Substitutions in a nanobody directed at the sulfur carrier protein FdhD

Target, FdhD: MSTRDYQGQKYQKNQRALVRDVLTVEEALQITINNFPFTVTMRTPGNDRALIRGLLFSEDVYRGDNAALSLAYRQKNAITRIANVTLDKSLLGAGIKSTRSLLSVSSCGICGRQELDDASTFKDCLTKKTTISVGKMAASFDRMRTQQDDFLRSGGSHAAAAFSETGDLLSLMEDIGRHNAVDKVIGDLLWKDQLEQASYLLVSGRISYEIVSKAYIAQIPILAAVSAPSSLAVEYSKQFGLTLLGFCRGERATCYANDWRLTL

Starting nanobody (VHH): EVQLVESGGGVVQPGRSLRLSCAASGFTLRIHTMHWVRQAPGKGLEWIGNIGDDGDADYNPSLKSLVTISRDDSTNTLYLQMNSLRAEDTAIYYCARSSPGRSAMAYWGKGTLVTVSS

Computed backbone of the complex, before any changes:
Amino acid sequence: MSTRDYQGQKYQKNQRALVRDVLTVEEALQITINNFPFTVTMRTPGNDRALIRGLLFSEDVYRGDNAALSLAYRQKNAITRIANVTLDKSLLGAGIKSTRSLLSVSSCGICGRQELDDASTFKDCLTKKTTISVGKMAASFDRMRTQQDDFLRSGGSHAAAAFSETGDLLSLMEDIGRHNAVDKVIGDLLWKDQLEQASYLLVSGRISYEIVSKAYIAQIPILAAVSAPSSLAVEYSKQFGLTLLGFCRGERATCYANDWRLTL
Amino acid sequence: EVQLVESGGGVVQPGRSLRLSCAASGFTLRIHTMHWVRQAPGKGLEWIGNIGDDGDADYNPSLKSLVTISRDDSTNTLYLQMNSLRAEDTAIYYCARSSPGRSAMAYWGKGTLVTVSS
Repeated sequence: MSTRDYQGQKYQKNQRALVRDVLTVEEALQITINNFPFTVTMRTPGNDRALIRGLLFSEDVYRGDNAALSLAYRQKNAITRIANVTLDKSLLGAGIKSTRSLLSVSSCGICGRQELDDASTFKDCLTKKTTISVGKMAASFDRMRTQQDDFLRSGGSHAAAAFSETGDLLSLMEDIGRHNAVDKVIGDLLWKDQLEQASYLLVSGRISYEIVSKAYIAQIPILAAVSAPSSLAVEYSKQFGLTLLGFCRGERATCYANDWRLTL
Repeated sequence: EVQLVESGGGVVQPGRSLRLSCAASGFTLRIHTMHWVRQAPGKGLEWIGNIGDDGDADYNPSLKSLVTISRDDSTNTLYLQMNSLRAEDTAIYYCARSSPGRSAMAYWGKGTLVTVSS
């Protein structure tokens, strides 16, 4: 369940009315790996399988085949869910050491040295030859907008959507956190063995550096948003070889990086 | 060495405001999305919000009118402003760093206790 009904009072021109507003839900998901604490994420419920897979991938905890993963869930209390990932310990990536986090509760808050890996991890520029027209991009944004269930109901969630080179919608996900929406899309694509088909990723919110990093790690060459990207998002998109578009509305877009993937 | 140290907690009367700080060392905030999370006694974790490198914040809708997250990259410090505090806001408040997609880790502080009581 990605939304819940709430009652509120609407105030308008010396008038009060009881209204029913739908608000996007945010609840804790505690993730364990082989029953040991791993991390906590605060997300909109309903797509935890996708979110977990995307998180493991983005954070270099596991980037292998689906068959090695097993997920089991339990409810800890009314607002906290626990998900256990079962995975052969030998398959865990370097990210496992670095996410010794809230659940393991370090009294000093010190977990590692990760900062850190930024330069060496991002040496290779994306070279995929995928192209897209501005018109196809516009049509894809219209499709994402009309199919957002939680955003249409609550007005407070973010959406992310991945499309194939031919414009087919591969995955659409929503979350109160813009970064979680992207992880859900990536995880959904991974579970469906469709990540390599993803040619462009659309987001409804602003593009932070973190969103650029997620797109790069997932090898999705084109990233576009309705709003402006941050200056860091632009700088790193250039370095990563990502095509970065902002202010996408109608058949208009501003390209901030790697425009060679755009056609007229 | 990555460290996050929360401060500014303590006992505060209902209806008052309180500003929490989170001092970061061993890294610069510059590229990182930073989070505030709280845990009331005997309860699960409750996300308060985050703030990206662009200075834009996302908030838990139930808290949006009561809190403001800000960051000062020049002092490497994250802030949480809380207004109109209630007894139910009594919790341990944590700051955390997330930079998913770069093999990033969630680094958490040890928290600062806020007690709202008359």

The site on FdhD combines a basic patch (R178, R206), acidic residues (E59, D183, E210) and nonpolar surfaces (V40, M42, L102, Y209, L232). The starting binder meets the basic patch with CDR2 and rests CDR1 against target Y209 and L232. Numbering is sequential along each chain and follows no antibody scheme.

Every statement about binding derives from a predicted interface, so structures and outcomes alike are computed, not measured. Each mutant is made from the best design so far and compared with it.

Mutant 1. G to D at position 52, in CDR2, seems to diminish predicted affinity. The glycine only grazes target R178, and the mutant cannot be placed reliably. The contacts do not explain why an acid fares poorly so near an arginine.

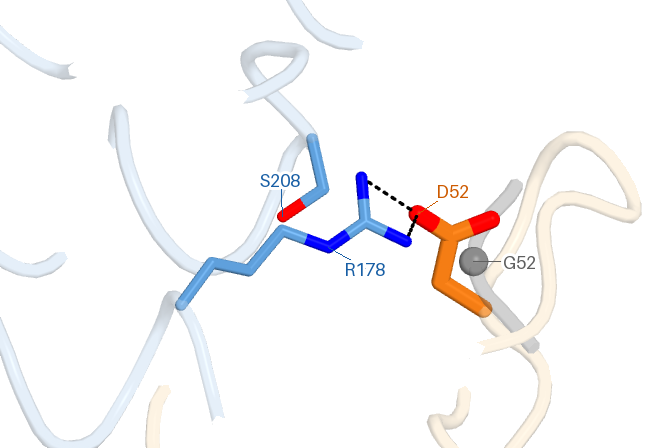
G to D at position 52, with the old residue in gray, the new in orange, and target R178 and S208 in blue. Dashes in these pictures mark polar contacts in a single prediction; some don't hold up in repeat predictions, and the text doesn't count them.

Mutant 2. For Y to R at position 59 (CDR2) with M to L at position 105 (CDR3), the predicted effect on binding is favorable. Either residue at 59 just brushes target I176. Binder L105 lightly touches target T39 and V40, whereas methionine has no steady partner. Leucine may suit that surface better, but neither substitution is tested alone. Both are carried forward.

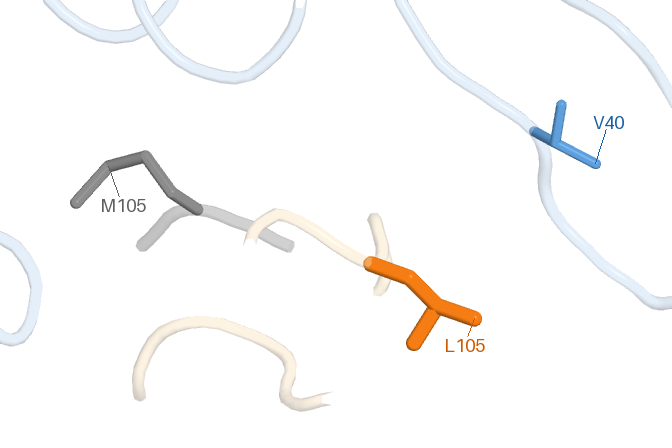
M to L at position 105 near target V40, with the old binder laid onto the new pose.

Mutant 3. Introducing D to R at position 54 and D to P at position 56 greatly loosens the modelled grip. These CDR2 aspartates form salt bridges with target R178 and R206, respectively, and the mutant has no dependable pose. Removing two acids and adding a base beside the basic patch probably spoils the charge match, although proline may also distort the loop.

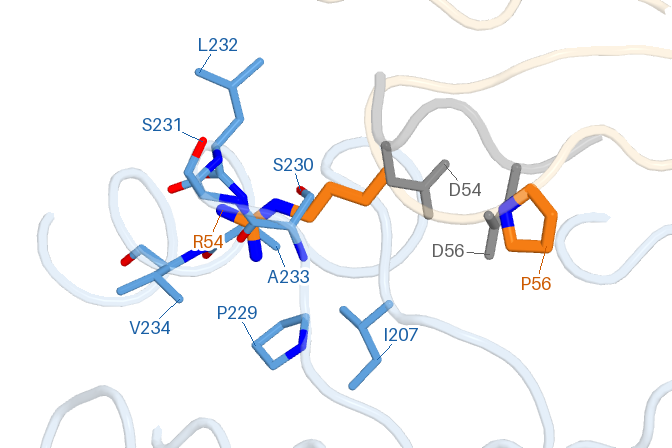
D to R at position 54 and D to P at position 56, overlaid on the earlier pose near target I207, S230 and L232.

Mutant 4. The binder bearing D to N at position 58 (CDR2) and Y to D at position 107 (CDR3) is predicted to fall far below the best design so far. Binder D58 forms a salt bridge with target R178 and a hydrogen bond with target H158, while binder Y107 only skims target R113. No reliable pose emerges. The lost charge at 58 is a plausible cause, but the two effects cannot be separated.

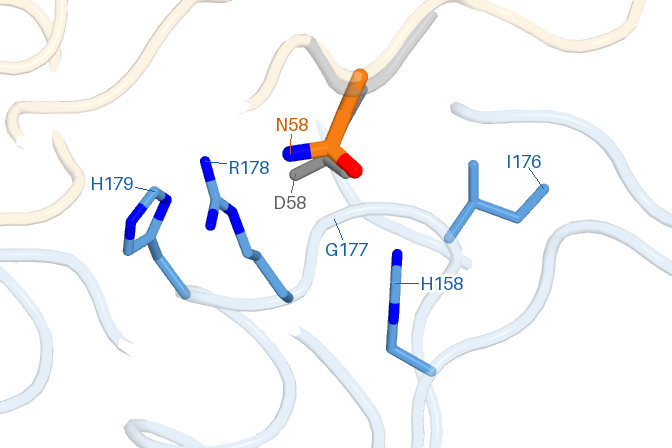
D to N at position 58, overlaid on the earlier pose near target H158 and R178.

Mutant 5. S to K at position 98, in CDR3, appears to reduce predicted affinity sharply. The serine makes marginal contact with target E210, and the mutant's placement is uncertain. Lysine could in principle pair with that acid, so it may simply lack room.

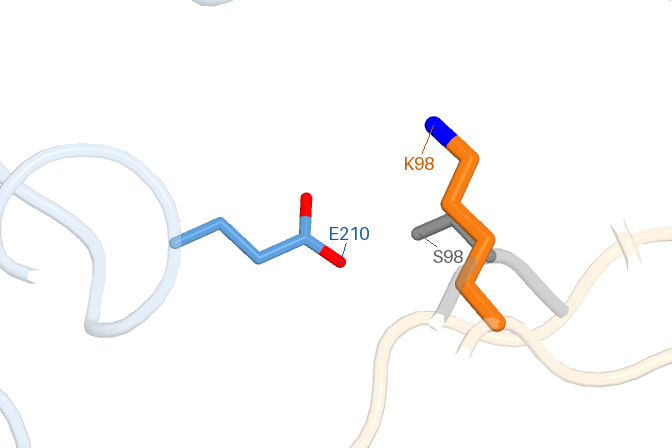
S to K at position 98, with target E210.

Mutant 6. For I to P at position 31 (CDR1) with D to R at position 56 (CDR2), the computed effect on binding is strongly unfavorable. Binder I31 lies against target Y209, and binder D56 pairs with target R206. The mutant yields no trustworthy pose; charge repulsion, a strained CDR1 or both could be responsible.

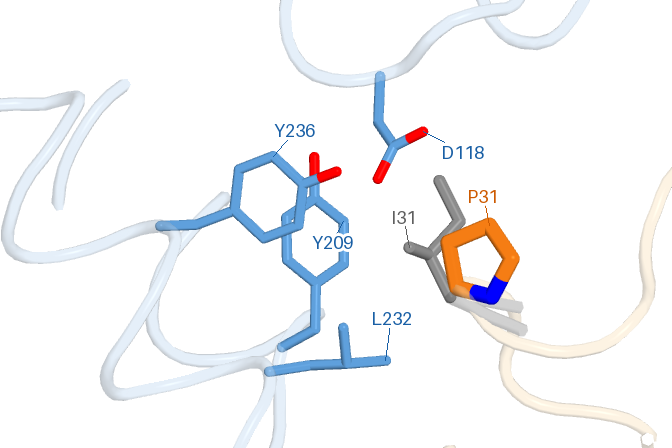
I to P at position 31, overlaid on the earlier pose near target Y209, L232 and Y236.

Mutant 7. Introducing S to Y at position 103, in CDR3, weakens the predicted hold on FdhD. The serine hydrogen-bonds to target D183 and K214 and, through its backbone, to target E59. The mutant cannot be positioned with confidence, perhaps because a ring is too bulky for this polar cluster.

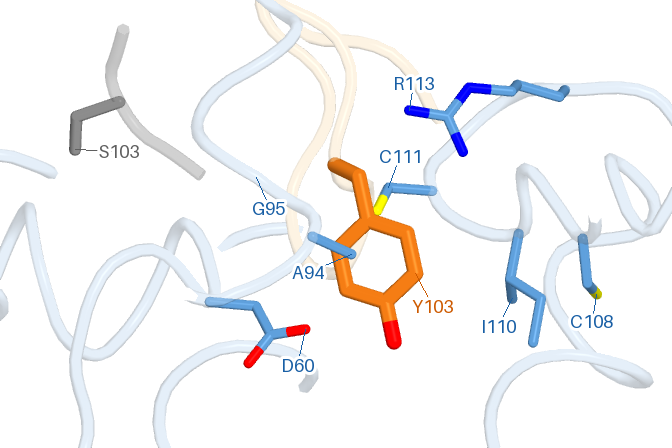
S to Y at position 103, overlaid on the earlier pose near target D60, C108 and I110.

Mutant 8. The binder bearing G to E at position 52 is predicted to perform like the best design so far. The glutamate turns a glancing contact with target R178 into a salt bridge, and the pose shifts. CDR3 gains hydrogen bonds to target E59 and K214, while CDR1 loses contacts with target Y209, E210 and Y236. Its longer reach may explain why glutamate is tolerated where aspartate is not, but gains and losses appear to cancel, and glycine stays.

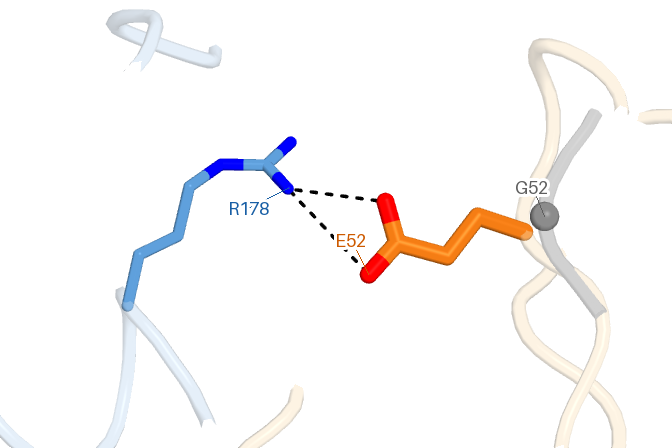
G to E at position 52 near target R178, with the old binder laid onto the new pose.

Mutant 9. L to G at position 105 seems to lower predicted affinity greatly. Leucine touches target T39 and V40 only lightly, yet glycine leaves no dependable pose. Such slight contacts hardly explain the loss, so a substantial side chain here may also support the shape of CDR3.

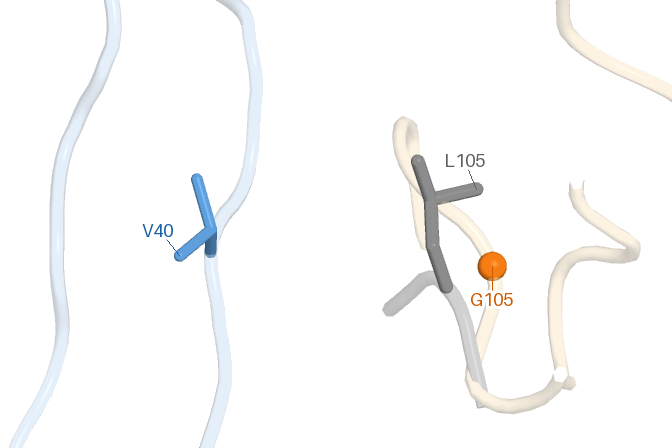
L to G at position 105, overlaid on the earlier pose near target V40.

Mutant 10. For G to S at position 55, in CDR2, the predicted effect on binding is severely unfavorable. The glycine has no steady target partner and the mutant no reliable pose, so contacts offer no explanation. Glycine may permit a turn that aims binder D54 and D56 at the basic patch.

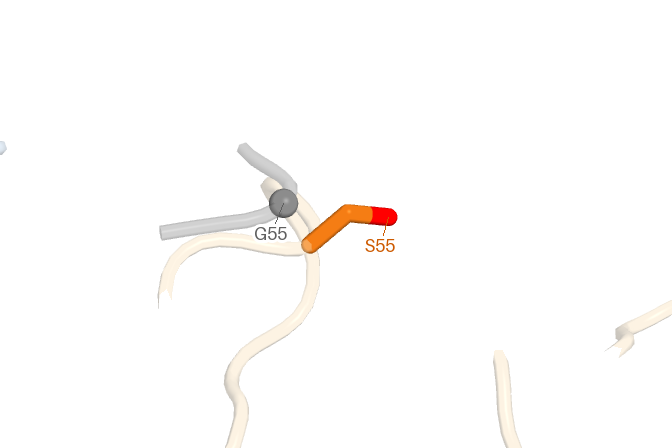
G to S at position 55, with no target residue close enough to be drawn.

Mutant 11. Grafting I to L at position 31 (CDR1) and P to L at position 100 (CDR3) onto the best design so far greatly loosens its modelled grip. Both original residues rest on target Y209, and the mutant's placement is unresolved. Altered packing around that ring or the loss of proline's rigidity could contribute, but neither substitution is isolated.

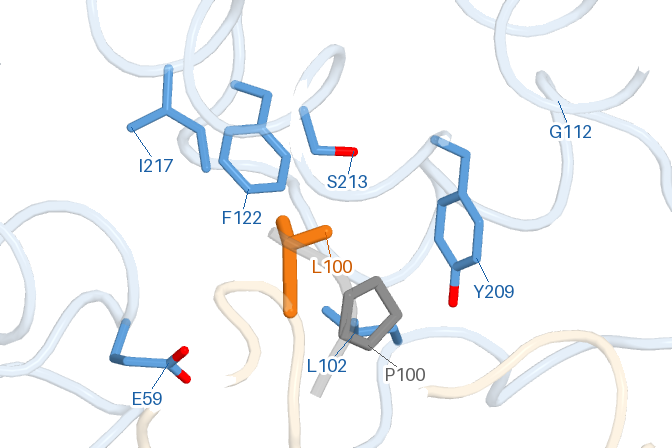
P to L at position 100, with target E59, Y209, S213 and I217.

Mutant 12. The binder bearing R to G at position 102, in CDR3, is predicted to outperform the best design so far by a wide margin. Arginine forms a salt bridge with target E59 and a hydrogen bond to the backbone of target S58, whereas glycine merely skims target E59, H179 and E210. The pose shifts, however. The backbones of binder I31 and T33 gain hydrogen bonds to target Y209 and E210, and I31 moves its packing from target Y209 to L232, while binder R30 loses its bond to target Y236. Removing the long side chain plausibly lets the whole binder seat better. The substitution is carried forward.

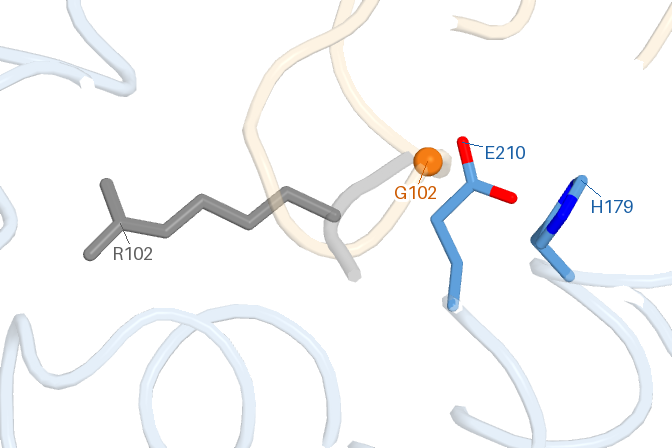
R to G at position 102 near target H179 and E210, with the old binder laid onto the new pose.

Mutant 13. G to S at position 102 appears to diminish predicted affinity. Serine gains a hydrogen bond to target E59, but the pose shifts and binder I31 and T33 lose their new backbone bonds. CDR1 regains contacts seen with arginine at 102, suggesting that even a small side chain here favors the earlier seating.

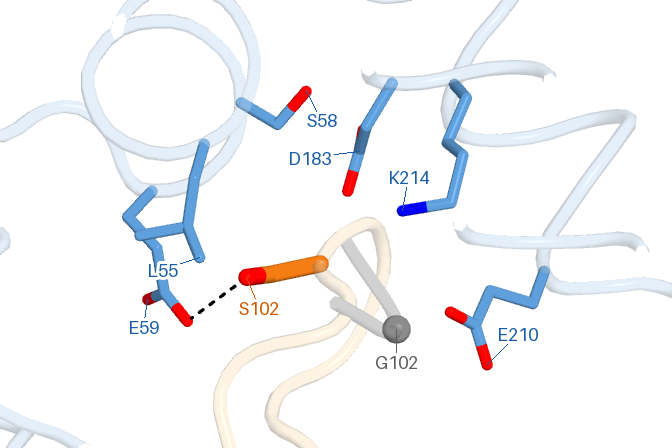
G to S at position 102 near target S58, E59 and K214, with the old binder laid onto the new pose.

Mutant 14. For D to I at position 53, in CDR2, the computed effect on binding is about neutral. Aspartate hydrogen-bonds to target S230 and the Y209 backbone, but sits near the like charge of target E210. Isoleucine keeps only the packing on Y209, while the framework gains contacts and CDR1 loses some. These changes may offset one another, and aspartate is retained.

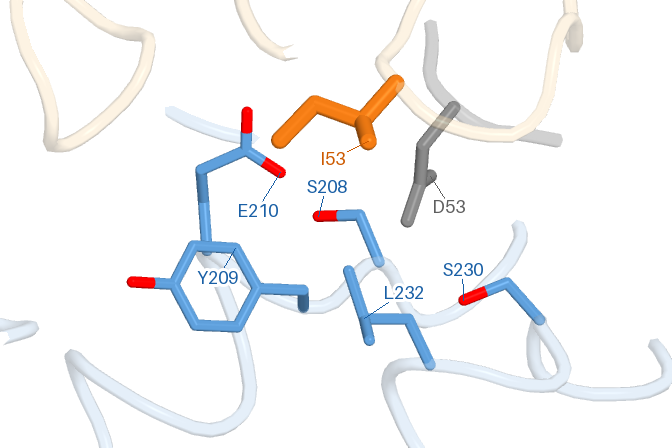
D to I at position 53, with target Y209, E210 and S230.

Mutant 15. Introducing Y to F at position 107 leaves the modelled grip essentially unchanged. Both rings lie against target L102, and phenylalanine also meets target S104. The hydroxyl seems dispensable, but tyrosine stays.

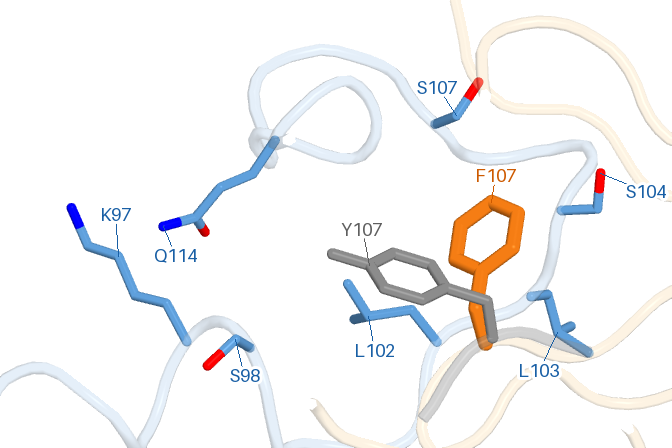
Y to F at position 107, with target L102 and S104.

Mutant 16. The binder bearing G to L at position 101, in CDR3, is predicted to outperform the best design so far. Leucine keeps glycine's backbone hydrogen bonds to target E59 and K214 and adds packing against target S58, E59, S213 and K214. Binder S103 gains bonds to target E59 and loses one to target N180. Leucine probably fills vacant space along the aliphatic parts of polar side chains. The substitution is carried forward.

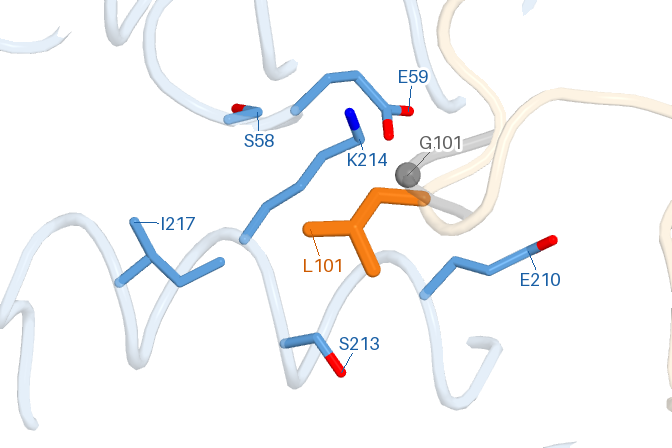
G to L at position 101, with target S58, E59, S213 and K214.

The best design overall carries Y to R at position 59, G to L at position 101, R to G at position 102 and M to L at position 105. Its modelled interface is confident, and it is predicted to bind far better than the starting nanobody.

Final design: EVQLVESGGGVVQPGRSLRLSCAASGFTLRIHTMHWVRQAPGKGLEWIGNIGDDGDADRNPSLKSLVTISRDDSTNTLYLQMNSLRAEDTAIYYCARSSPLGSALAYWGKGTLVTVSS

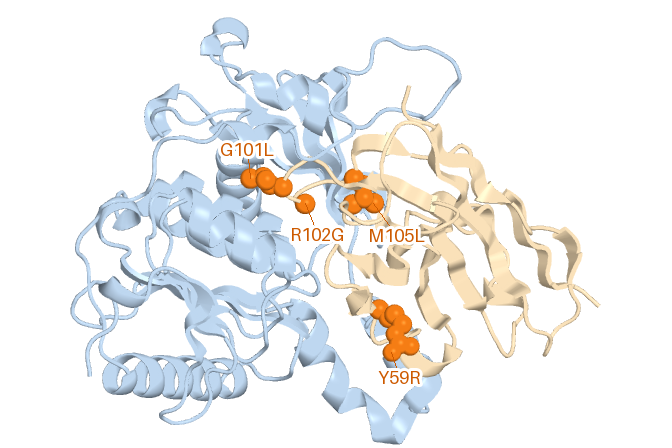
The final complex, with FdhD in pale blue, the binder in pale orange and side chains that differ from the start as orange spheres.

Against FdhD, the predictions favor an acidic CDR2, with binder D54, D56 and D58 facing target R178 and R206 and a glycine at 55. In CDR3 they favor leucine at 101 for packing, glycine at 102, small polar residues at 98 and 103, and a hydrophobic side chain at 105. In the final model, binder L105, A106 and W108 also pair backbone to backbone with target V40, L102 and S104, while binder I31 and T33 hold CDR1 against target Y209, E210 and L232. Binder positions 52, 53 and 107 tolerate glutamate, isoleucine and phenylalanine, respectively.

The predictions disfavor bulk at 98 or 103, aspartate at 52, serine at 55 and glycine at 105. On the evidence of paired substitutions only, they also discourage replacing binder I31, P100 or the acids at 54, 56 and 58. At 102 they favor having no side chain, even over ones that bond directly to the target.